# Edits to a nanobody designed against an Enterobacteriaceae hydrogenase

Target, hydrogenase from Enterobacteriaceae: MTISPKNPVCPLANKGFLITDAQTLPSLINAHPTLLVLLQSDPNKHPEVADSWIIIPEILKQFPATSYTAAFADSEQSELIAREYRILKYPALLFFRQSRFVGSLAGLYSWQEYSTRVAALLTTPGYRQDIPVITQ

Starting nanobody, numbered sequentially: EVKLVESGGGLVQPGGSLRLSCAASGFTASGYVTGWYRQTPGKQRDLVADINYFGKTNYGDSVKGRFTISRDNTKNTVYLQMNSLKPEDTAVYYCAARRLSRPGIDYWGQGTQVTVSS

Structure prediction before any mutation:
């Protein structure tokens, strides 16, 4: 929960993202037919996290706003959620459809790779992402 | 190791054209704001052009309409097409990359000389 005064502040709540944590996530999964959750670490240690705050909202503009709900967790809660879903790299997007975990994207991807994989995960039930892409 | 390697500089007549290339290794150039700065002796480096993660381009005022930046993701390379060259375009041109989320340049190339002279 603690954010250093020198750490960049995540702006996603002002971009329509809901805030979630390890305790509230199950209720959020059940309340929304299509949910994606951004997990993040300390952006001072992992500067790609701050890039995701710009990239992810822009990727999502390619899809009807009514077709998903977006949420994020702070770094402490992200670590708790990541353990449950075996996420080993930040930033990460977790996808839930019809109350089921359907896959994740761990790490930063190119625009084309995000566009392709996000489209698949928002529309195709019941599969896992088969290969995460590691850049950097 | 991260490297940015410029090529394509040289001597050209006023009104001529030149194409600069910047090959990136050790990182994915399309994930950064990548582009070109130029420097004349005694002055600071000025933005010539850059292209960001989304493909949006930005140009310095003195080169708008004459220079075009582009990117080839399969070659991890950024290009600067310079047309209608003028003597005032004479400079060392540096490839540079920065993260999308912050303004400071993370990586600089070694520079390539462009000279526009009759």
């Amino acid at each position: 929960m603690t954010i250093s005064p020198k750490n960049p502040v995540c702006p996603l709540a002002n971009k329509g993202f809901l805030i979630t944590d390890a305790q509230t996530l199950p209720s959020l999964i059940n309340a929304h037919p299509t949910l994606l959750v951004l997990l993040q670490s300390d952006p001072n240690k992992h500067p790609e996290v701050a890039d995701s705050w710009i990239i992810i909202p822009e990727i999502l503009k390619q899809f009807p706003a009514t077709s998903y709900t977006a949420a994020f967790a702070d770094s402490e809660q992200s670590e708790l959620i990541a353990r449950e879903y075996r996420i080993l790299k930040y930033p990460a997007l977790l996808f839930f459809r019809q109350s089921r975990f359907v896959g994740s994207l761990a790490g930063l991807y190119s625009w084309q790779e995000y566009s392709t994989r996000v489209a698949a995960l928002l529309t195709t039930p019941g599969y896992r992402q088969d290969i995460p892409v590691i850049t950097q | 190791e991260v490297k940015l390697v410029e090529s394509g500089g040289g001597l050209v007549q006023p009104g001529g054209s030149l194409r600069l290339s910047c090959a990136a290794s050790g990182f994915t150039a399309s994930g950064y704001v990548t582009g070109w700065y130029r420097q004349t002796p005694g002055k600071q480096r000025d933005l010539v052009a850059d292209i960001n993660y989304f493909g949006k381009t930005n140009y310095g005022d003195s080169v708008k309409g004459r220079f075009t930046i582009s990117r080839d993701n399969t070659k991890n390379t950024v290009y600067l097409q310079m047309n209608s060259l003028k003597p005032e375009d004479t400079a060392v041109y540096y490839c540079a990359a920065r993260r999308l989320s912050r303004p400071g340049i993370d990586y600089w190339g070694q520079g390539t000389q462009v000279t526009v002279s009759s």

All structures and effects on binding were computational predictions, not measurements.

## p.Tyr53Phe and p.Ser101Tyr

Binder Tyr53 (CDR2) lay against target Ile55, Ser110 and Trp111 and hydrogen-bonded to the target backbone from Tyr109 to Trp111. Binder Ser101 (CDR3) touched target Ala50 and bonded to target Asp51 through both backbone and side chain.

Modeling suggested that p.Tyr53Phe with p.Ser101Tyr severely hindered recognition, so the starting design remained the running best. The variant could not be placed reliably. Lost hydrogen bonds at either position, or crowding at 101, may have been responsible.

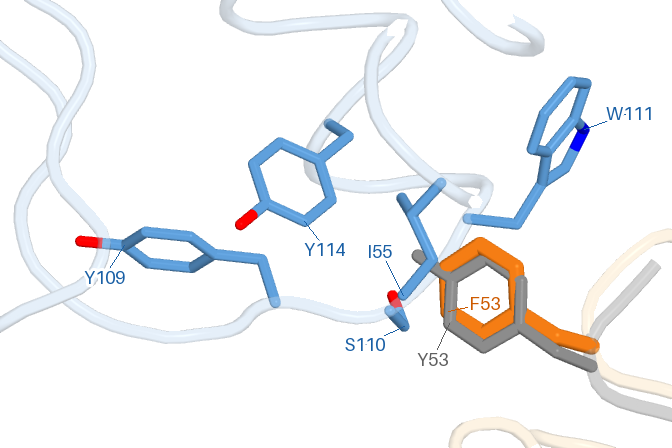
Edit p.Tyr53Phe (old side chain gray, new orange) with target Ile55, Tyr109, Ser110, Trp111 and Tyr114 (blue). Each close-up shows one of several predicted models, with close polar atoms joined by dashes; the discussion ignores those that don't recur across predictions.

## p.Arg99His and p.Leu100Trp

In CDR3, binder Arg99 contacted target Pro47 and Glu48 and formed a salt bridge with Asp51. Binder Leu100 rested on target Ile54 and Ile55.

The binder bearing p.Arg99His and p.Leu100Trp greatly underperformed the running best in prediction and was dropped. Its orientation was uncertain. Histidine, short and mostly neutral, probably could not replace the salt bridge, and tryptophan may have been too bulky.

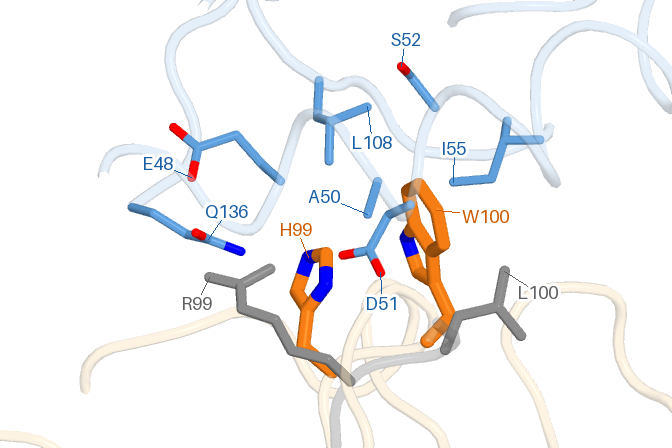
Edits p.Arg99His and p.Leu100Trp, overlaid on the earlier pose, with target Glu48, Asp51 and Ile55.

## p.Val33Lys and p.Tyr53Phe

Binder Val33 (CDR1) had no persistent target contact, whereas binder Tyr53 bonded to the target's Tyr109–Trp111 backbone.

With p.Val33Lys and p.Tyr53Phe, the binder was a much weaker predicted hit than the running best and was discarded. No dependable complex emerged. Phenylalanine lacks tyrosine's bonding hydroxyl, but the new lysine could also have disturbed the binder's local packing.

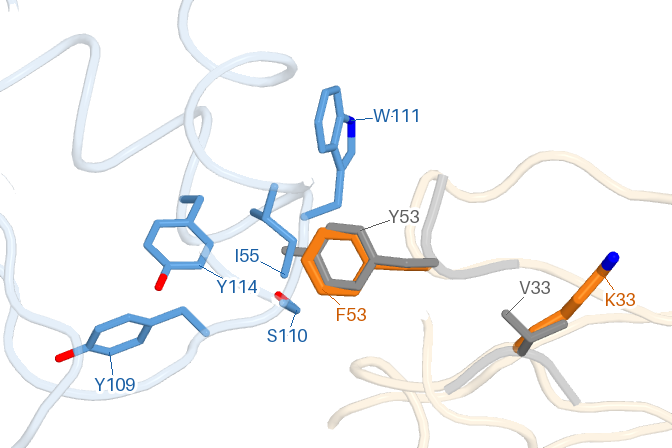
Edits p.Val33Lys and p.Tyr53Phe with target Ile55, Tyr109, Ser110 and Trp111.

## p.Tyr53Phe and p.Ser101Thr

Binder Tyr53 and Ser101 supplied hydrogen bonds to the target backbone and target Asp51, respectively.

In the variant with p.Tyr53Phe and p.Ser101Thr, the computed interaction was greatly weakened, and the running best stood. The binding geometry was unresolved. Threonine retains a hydroxyl, which cast suspicion on position 53, although its extra methyl group might have fitted poorly.

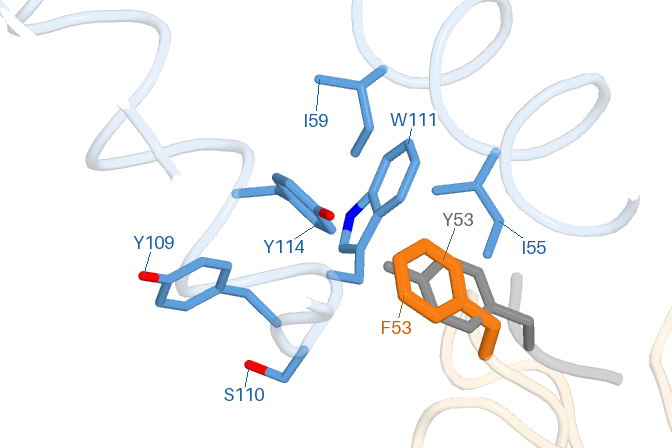
Edit p.Tyr53Phe with target Ile55, Ile59, Ser110 and Trp111.

## p.Tyr53Lys and p.Arg99Asp

Binder Tyr53 set its ring against target Ile55 and Trp111, and binder Arg99 paired with target Asp51.

The model suggested that p.Tyr53Lys with p.Arg99Asp sharply loosened binding versus the running best, and neither was kept. No contacts could be trusted. Plausibly, lysine sacrificed aromatic packing while aspartate was repelled by target Glu48 and Asp51.

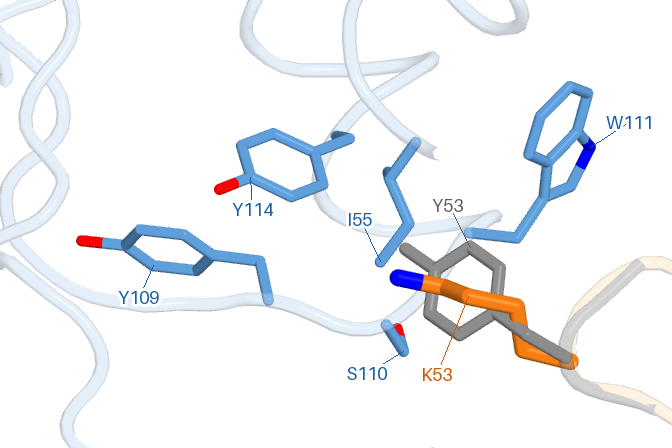
Edit p.Tyr53Lys, overlaid on the earlier pose, with target Ile55, Ser110 and Trp111.

## p.Arg99His and p.Leu100Gly

Binder Arg99 and Leu100 covered neighboring acidic and hydrophobic patches on the target's helical surface.

Against the running best, p.Arg99His with p.Leu100Gly was computed to be far worse and was rejected. The model found no convincing arrangement. Besides the probable loss of the salt bridge, glycine would have left target Ile54 and Ile55 less covered and made CDR3 more flexible.

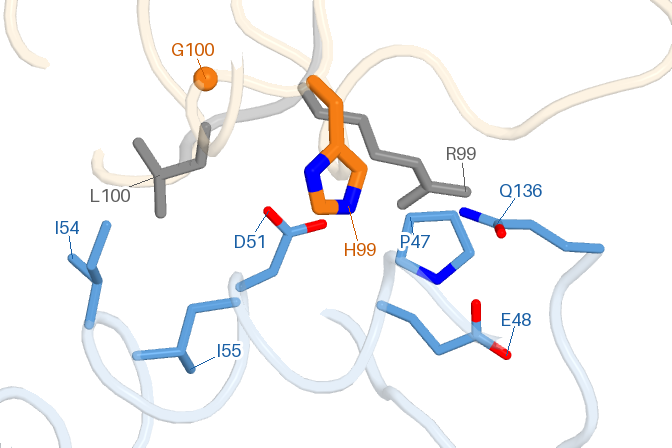
Edits p.Arg99His and p.Leu100Gly, overlaid on the earlier pose, with target Glu48, Asp51, Ile54 and Ile55.

## p.Gly55Ala and p.Gly104Arg

Neither binder Gly55 (CDR2) nor Gly104 (CDR3) consistently touched the target.

Modeling suggested that p.Gly55Ala with p.Gly104Arg enhanced recognition, and this variant became the running best. Neither new residue made a lasting contact, so their contacts did not explain the gain. Replacing glycines may have stiffened the loops, or the added positive charge may have suited the acidic site.

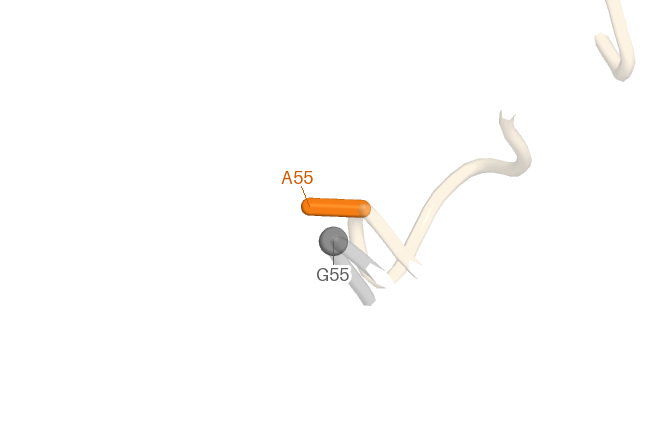
Edit p.Gly55Ala, with no target residue near enough to draw.

## p.Phe54Arg and p.Arg102Ser

Binder Phe54 (CDR2) nestled against target Ile54, Ile55, Glu58 and Trp111, while binder Arg102 (CDR3) only grazed target Pro47.

The binder bearing p.Phe54Arg and p.Arg102Ser was predicted to fall far short of the running best and was set aside. Its placement was unreliable. A charge in the ring's largely hydrophobic site seemed the likelier cause, though the edits were not separated.

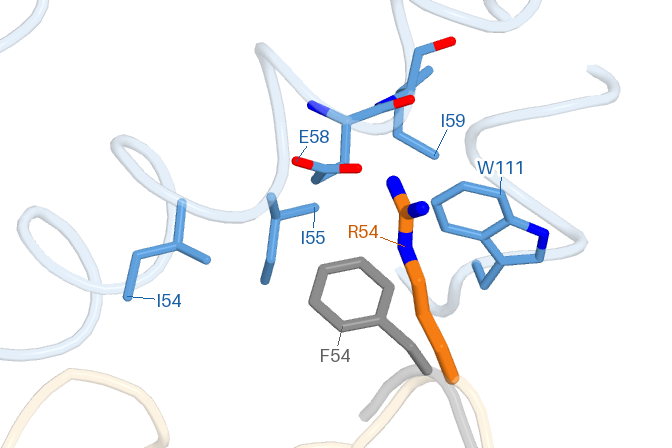
Edit p.Phe54Arg, overlaid on the earlier pose, with target Ile54, Ile55, Glu58 and Trp111.

## p.Tyr53Gly and p.Arg99Asn

In the running best, binder Tyr53 engaged target Ile55 and Tyr109–Trp111, and binder Arg99 formed salt bridges with target Glu48 and Asp51.

With p.Tyr53Gly and p.Arg99Asn, the binder was a far weaker predicted hit and was not retained. No clear binding mode appeared, probably because the ring, its hydroxyl and the positive charge were all removed.

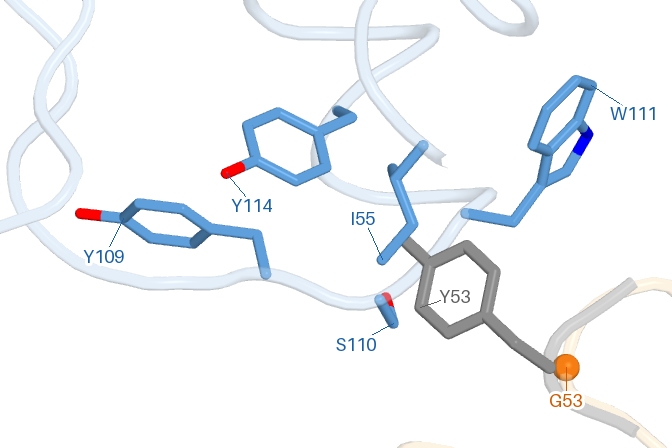
Edit p.Tyr53Gly, overlaid on the earlier pose, with target Ile55, Tyr109, Ser110 and Trp111.

## p.Gly31Phe and p.Tyr53Phe

Binder Gly31 (CDR1) made no regular target contact, and binder Tyr53 bonded to the target's Tyr109–Trp111 backbone.

In the variant with p.Gly31Phe and p.Tyr53Phe, the predicted interaction was strengthened, giving a new running best. Binder Phe31 covered target loop residues Leu108, Tyr109 and Ser110. Binder Phe53 lost the hydrogen bonds but contacted target Ile55, Ser110, Trp111 and Tyr114. Earlier variants containing Phe53 had fared badly, so the added loop packing may have offset the missing hydroxyl, perhaps helped by the inherited Ala55 and Arg104.

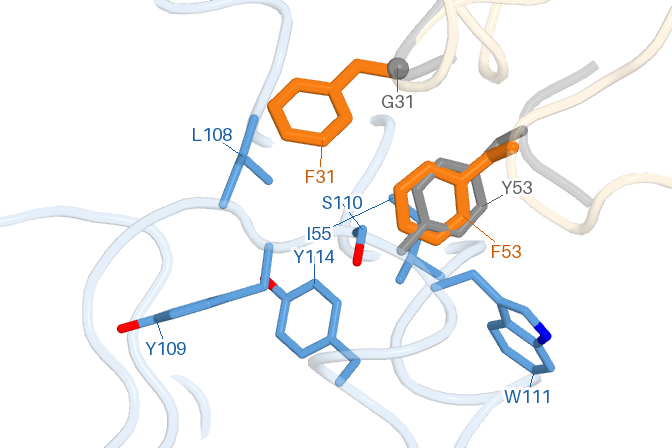
Edits p.Gly31Phe and p.Tyr53Phe with target Leu108, Tyr109, Ser110, Trp111 and Tyr114.

## p.Phe54Trp and p.Arg99Val

Binder Phe54 sat among target Ile54, Ile55, Glu58 and Trp111, and binder Arg99 paired with target Asp51.

The modeled complex suggested that p.Phe54Trp with p.Arg99Val greatly loosened binding, leaving the running best unchanged. The binder docked differently: its Trp54 met target Pro8, Pro47, Ala50 and Trp53, and its Val99 merely brushed target Ile54. The larger ring, the lost salt bridge or both may have disfavored the original orientation.

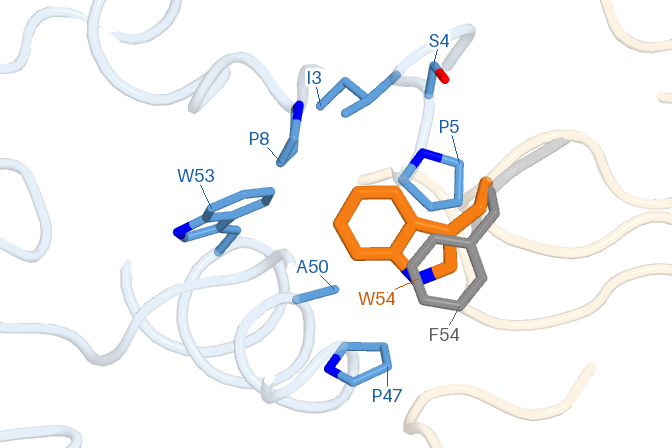
Edit p.Phe54Trp, with the old binder overlaid on the variant's pose, beside target Pro8, Pro47, Ala50 and Trp53.

## p.Arg99Lys and p.Leu100Lys

Binder Arg99 and the backbone of binder Leu100 both engaged target Asp51, while the leucine side chain covered target Ile54 and Ile55.

Relative to the running best, p.Arg99Lys with p.Leu100Lys was computed to be much worse and was dropped. No credible pose resulted, so positive charge alone seemed insufficient. Lysine lacks arginine's forked hydrogen-bonding group and, at position 100, would have brought charge onto hydrophobic surface.

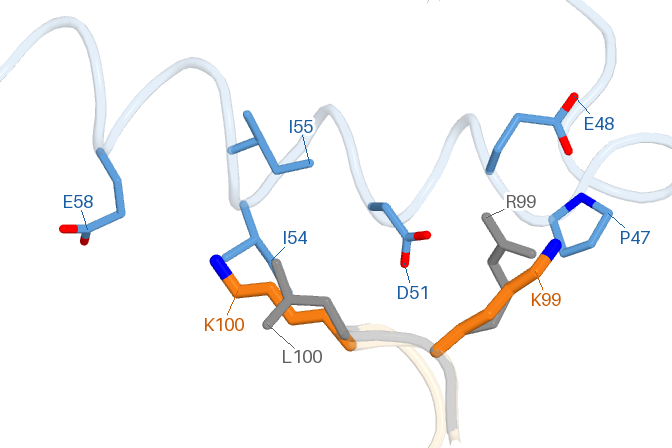
Edits p.Arg99Lys and p.Leu100Lys, overlaid on the earlier pose, with target Glu48, Asp51, Ile54 and Ile55.

## p.Tyr32Phe and p.Arg98His

Binder Tyr32 (CDR1) and Arg98 (CDR3) lacked sustained target contacts.

Modeling suggested that p.Tyr32Phe with p.Arg98His left recognition about the same, and the running best was retained. Neither replacement engaged the target, which probably explained the tolerance. Binder Phe53 gained contact with target Tyr109 without evident benefit.

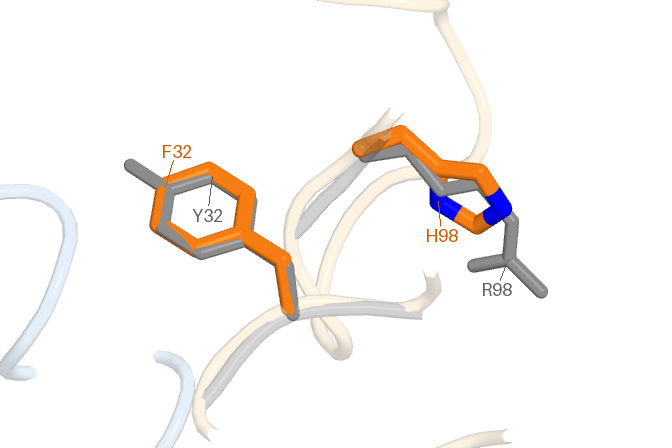
Edits p.Tyr32Phe and p.Arg98His, with no target residue near enough to draw.

## p.Arg98His and p.Asp106Lys

Binder Arg98 and Asp106, both in CDR3, had no stable target partners.

The binder bearing p.Arg98His and p.Asp106Lys performed like the running best in prediction and was not adopted. Binder Phe53 again reached target Tyr109, but the edited residues stayed outside the interface, where these charge changes apparently mattered little.

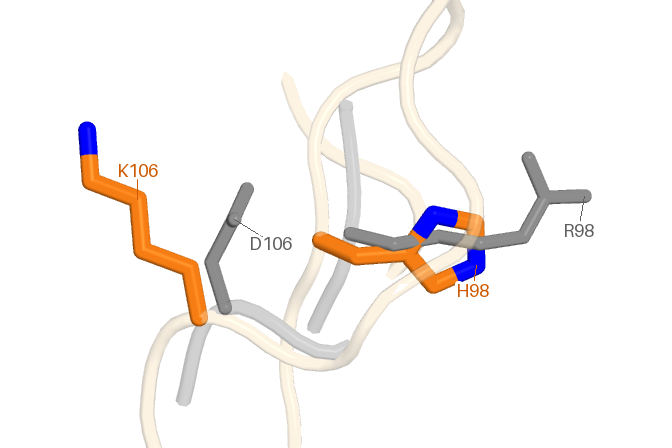
Edits p.Arg98His and p.Asp106Lys, with no target residue close enough to show.

## p.Phe53Tyr and p.Arg102Gly

Binder Phe53 contacted target Ile55, Ser110, Trp111 and Tyr114, and binder Arg102 skimmed target Pro47.

With p.Phe53Tyr and p.Arg102Gly, the binder was a stronger predicted hit and became the running best. Binder Tyr53 gave up target Tyr114 but regained hydrogen bonds to the target's Tyr109–Trp111 backbone, while binder Gly102 made no persistent contact. Combining those bonds with binder Phe31 packing probably helped, although a contribution from Gly102 could not be excluded.

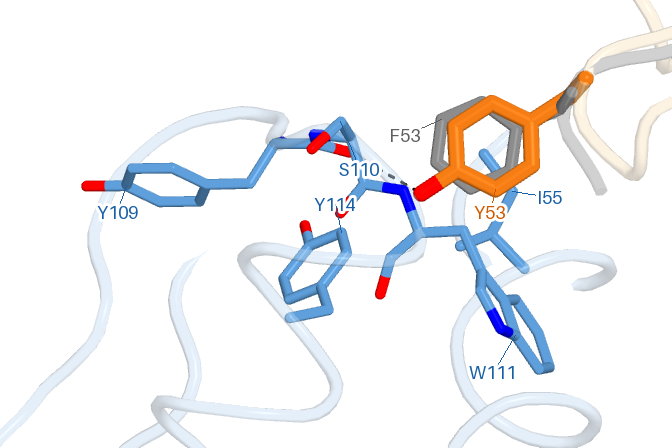
Edit p.Phe53Tyr with target Ile55, Tyr109, Ser110, Trp111 and Tyr114.

## What the predictions favored

The overall best design carried p.Gly31Phe, p.Gly55Ala, p.Arg102Gly and p.Gly104Arg. It was predicted to be far better than the start, with a confidently modeled interface.

Final sequence: EVKLVESGGGLVQPGGSLRLSCAASGFTASFYVTGWYRQTPGKQRDLVADINYFAKTNYGDSVKGRFTISRDNTKNTVYLQMNSLKPEDTAVYYCAARRLSGPRIDYWGQGTQVTVSS

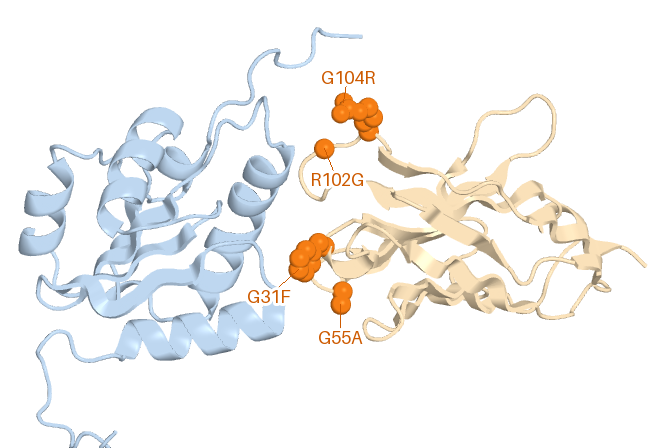
The final complex, with the target pale blue, the binder pale orange and side chains differing from the start as orange spheres.

The predictions favored aromatic binder residues in CDR1 and CDR2: Phe31 against the target's Leu108–Ser110 loop, Tyr53 bonding to its Tyr109–Trp111 backbone, and Phe54 against its Ile54, Ile55 and Trp111. In CDR3, they favored Arg99 for target Glu48 and Asp51, a medium-sized hydrophobic Leu100 for target Ile54 and Ile55, and a small, polar Ser101 for target Asp51.

They disfavored variants that replaced binder Arg99, removed the ring at 53, put charge or extra bulk at 54 or 100, or enlarged 101. Binder positions 32, 98 and 106 tolerated the changes tried. Because every variant carried paired edits, these preferences for individual positions remained inferences.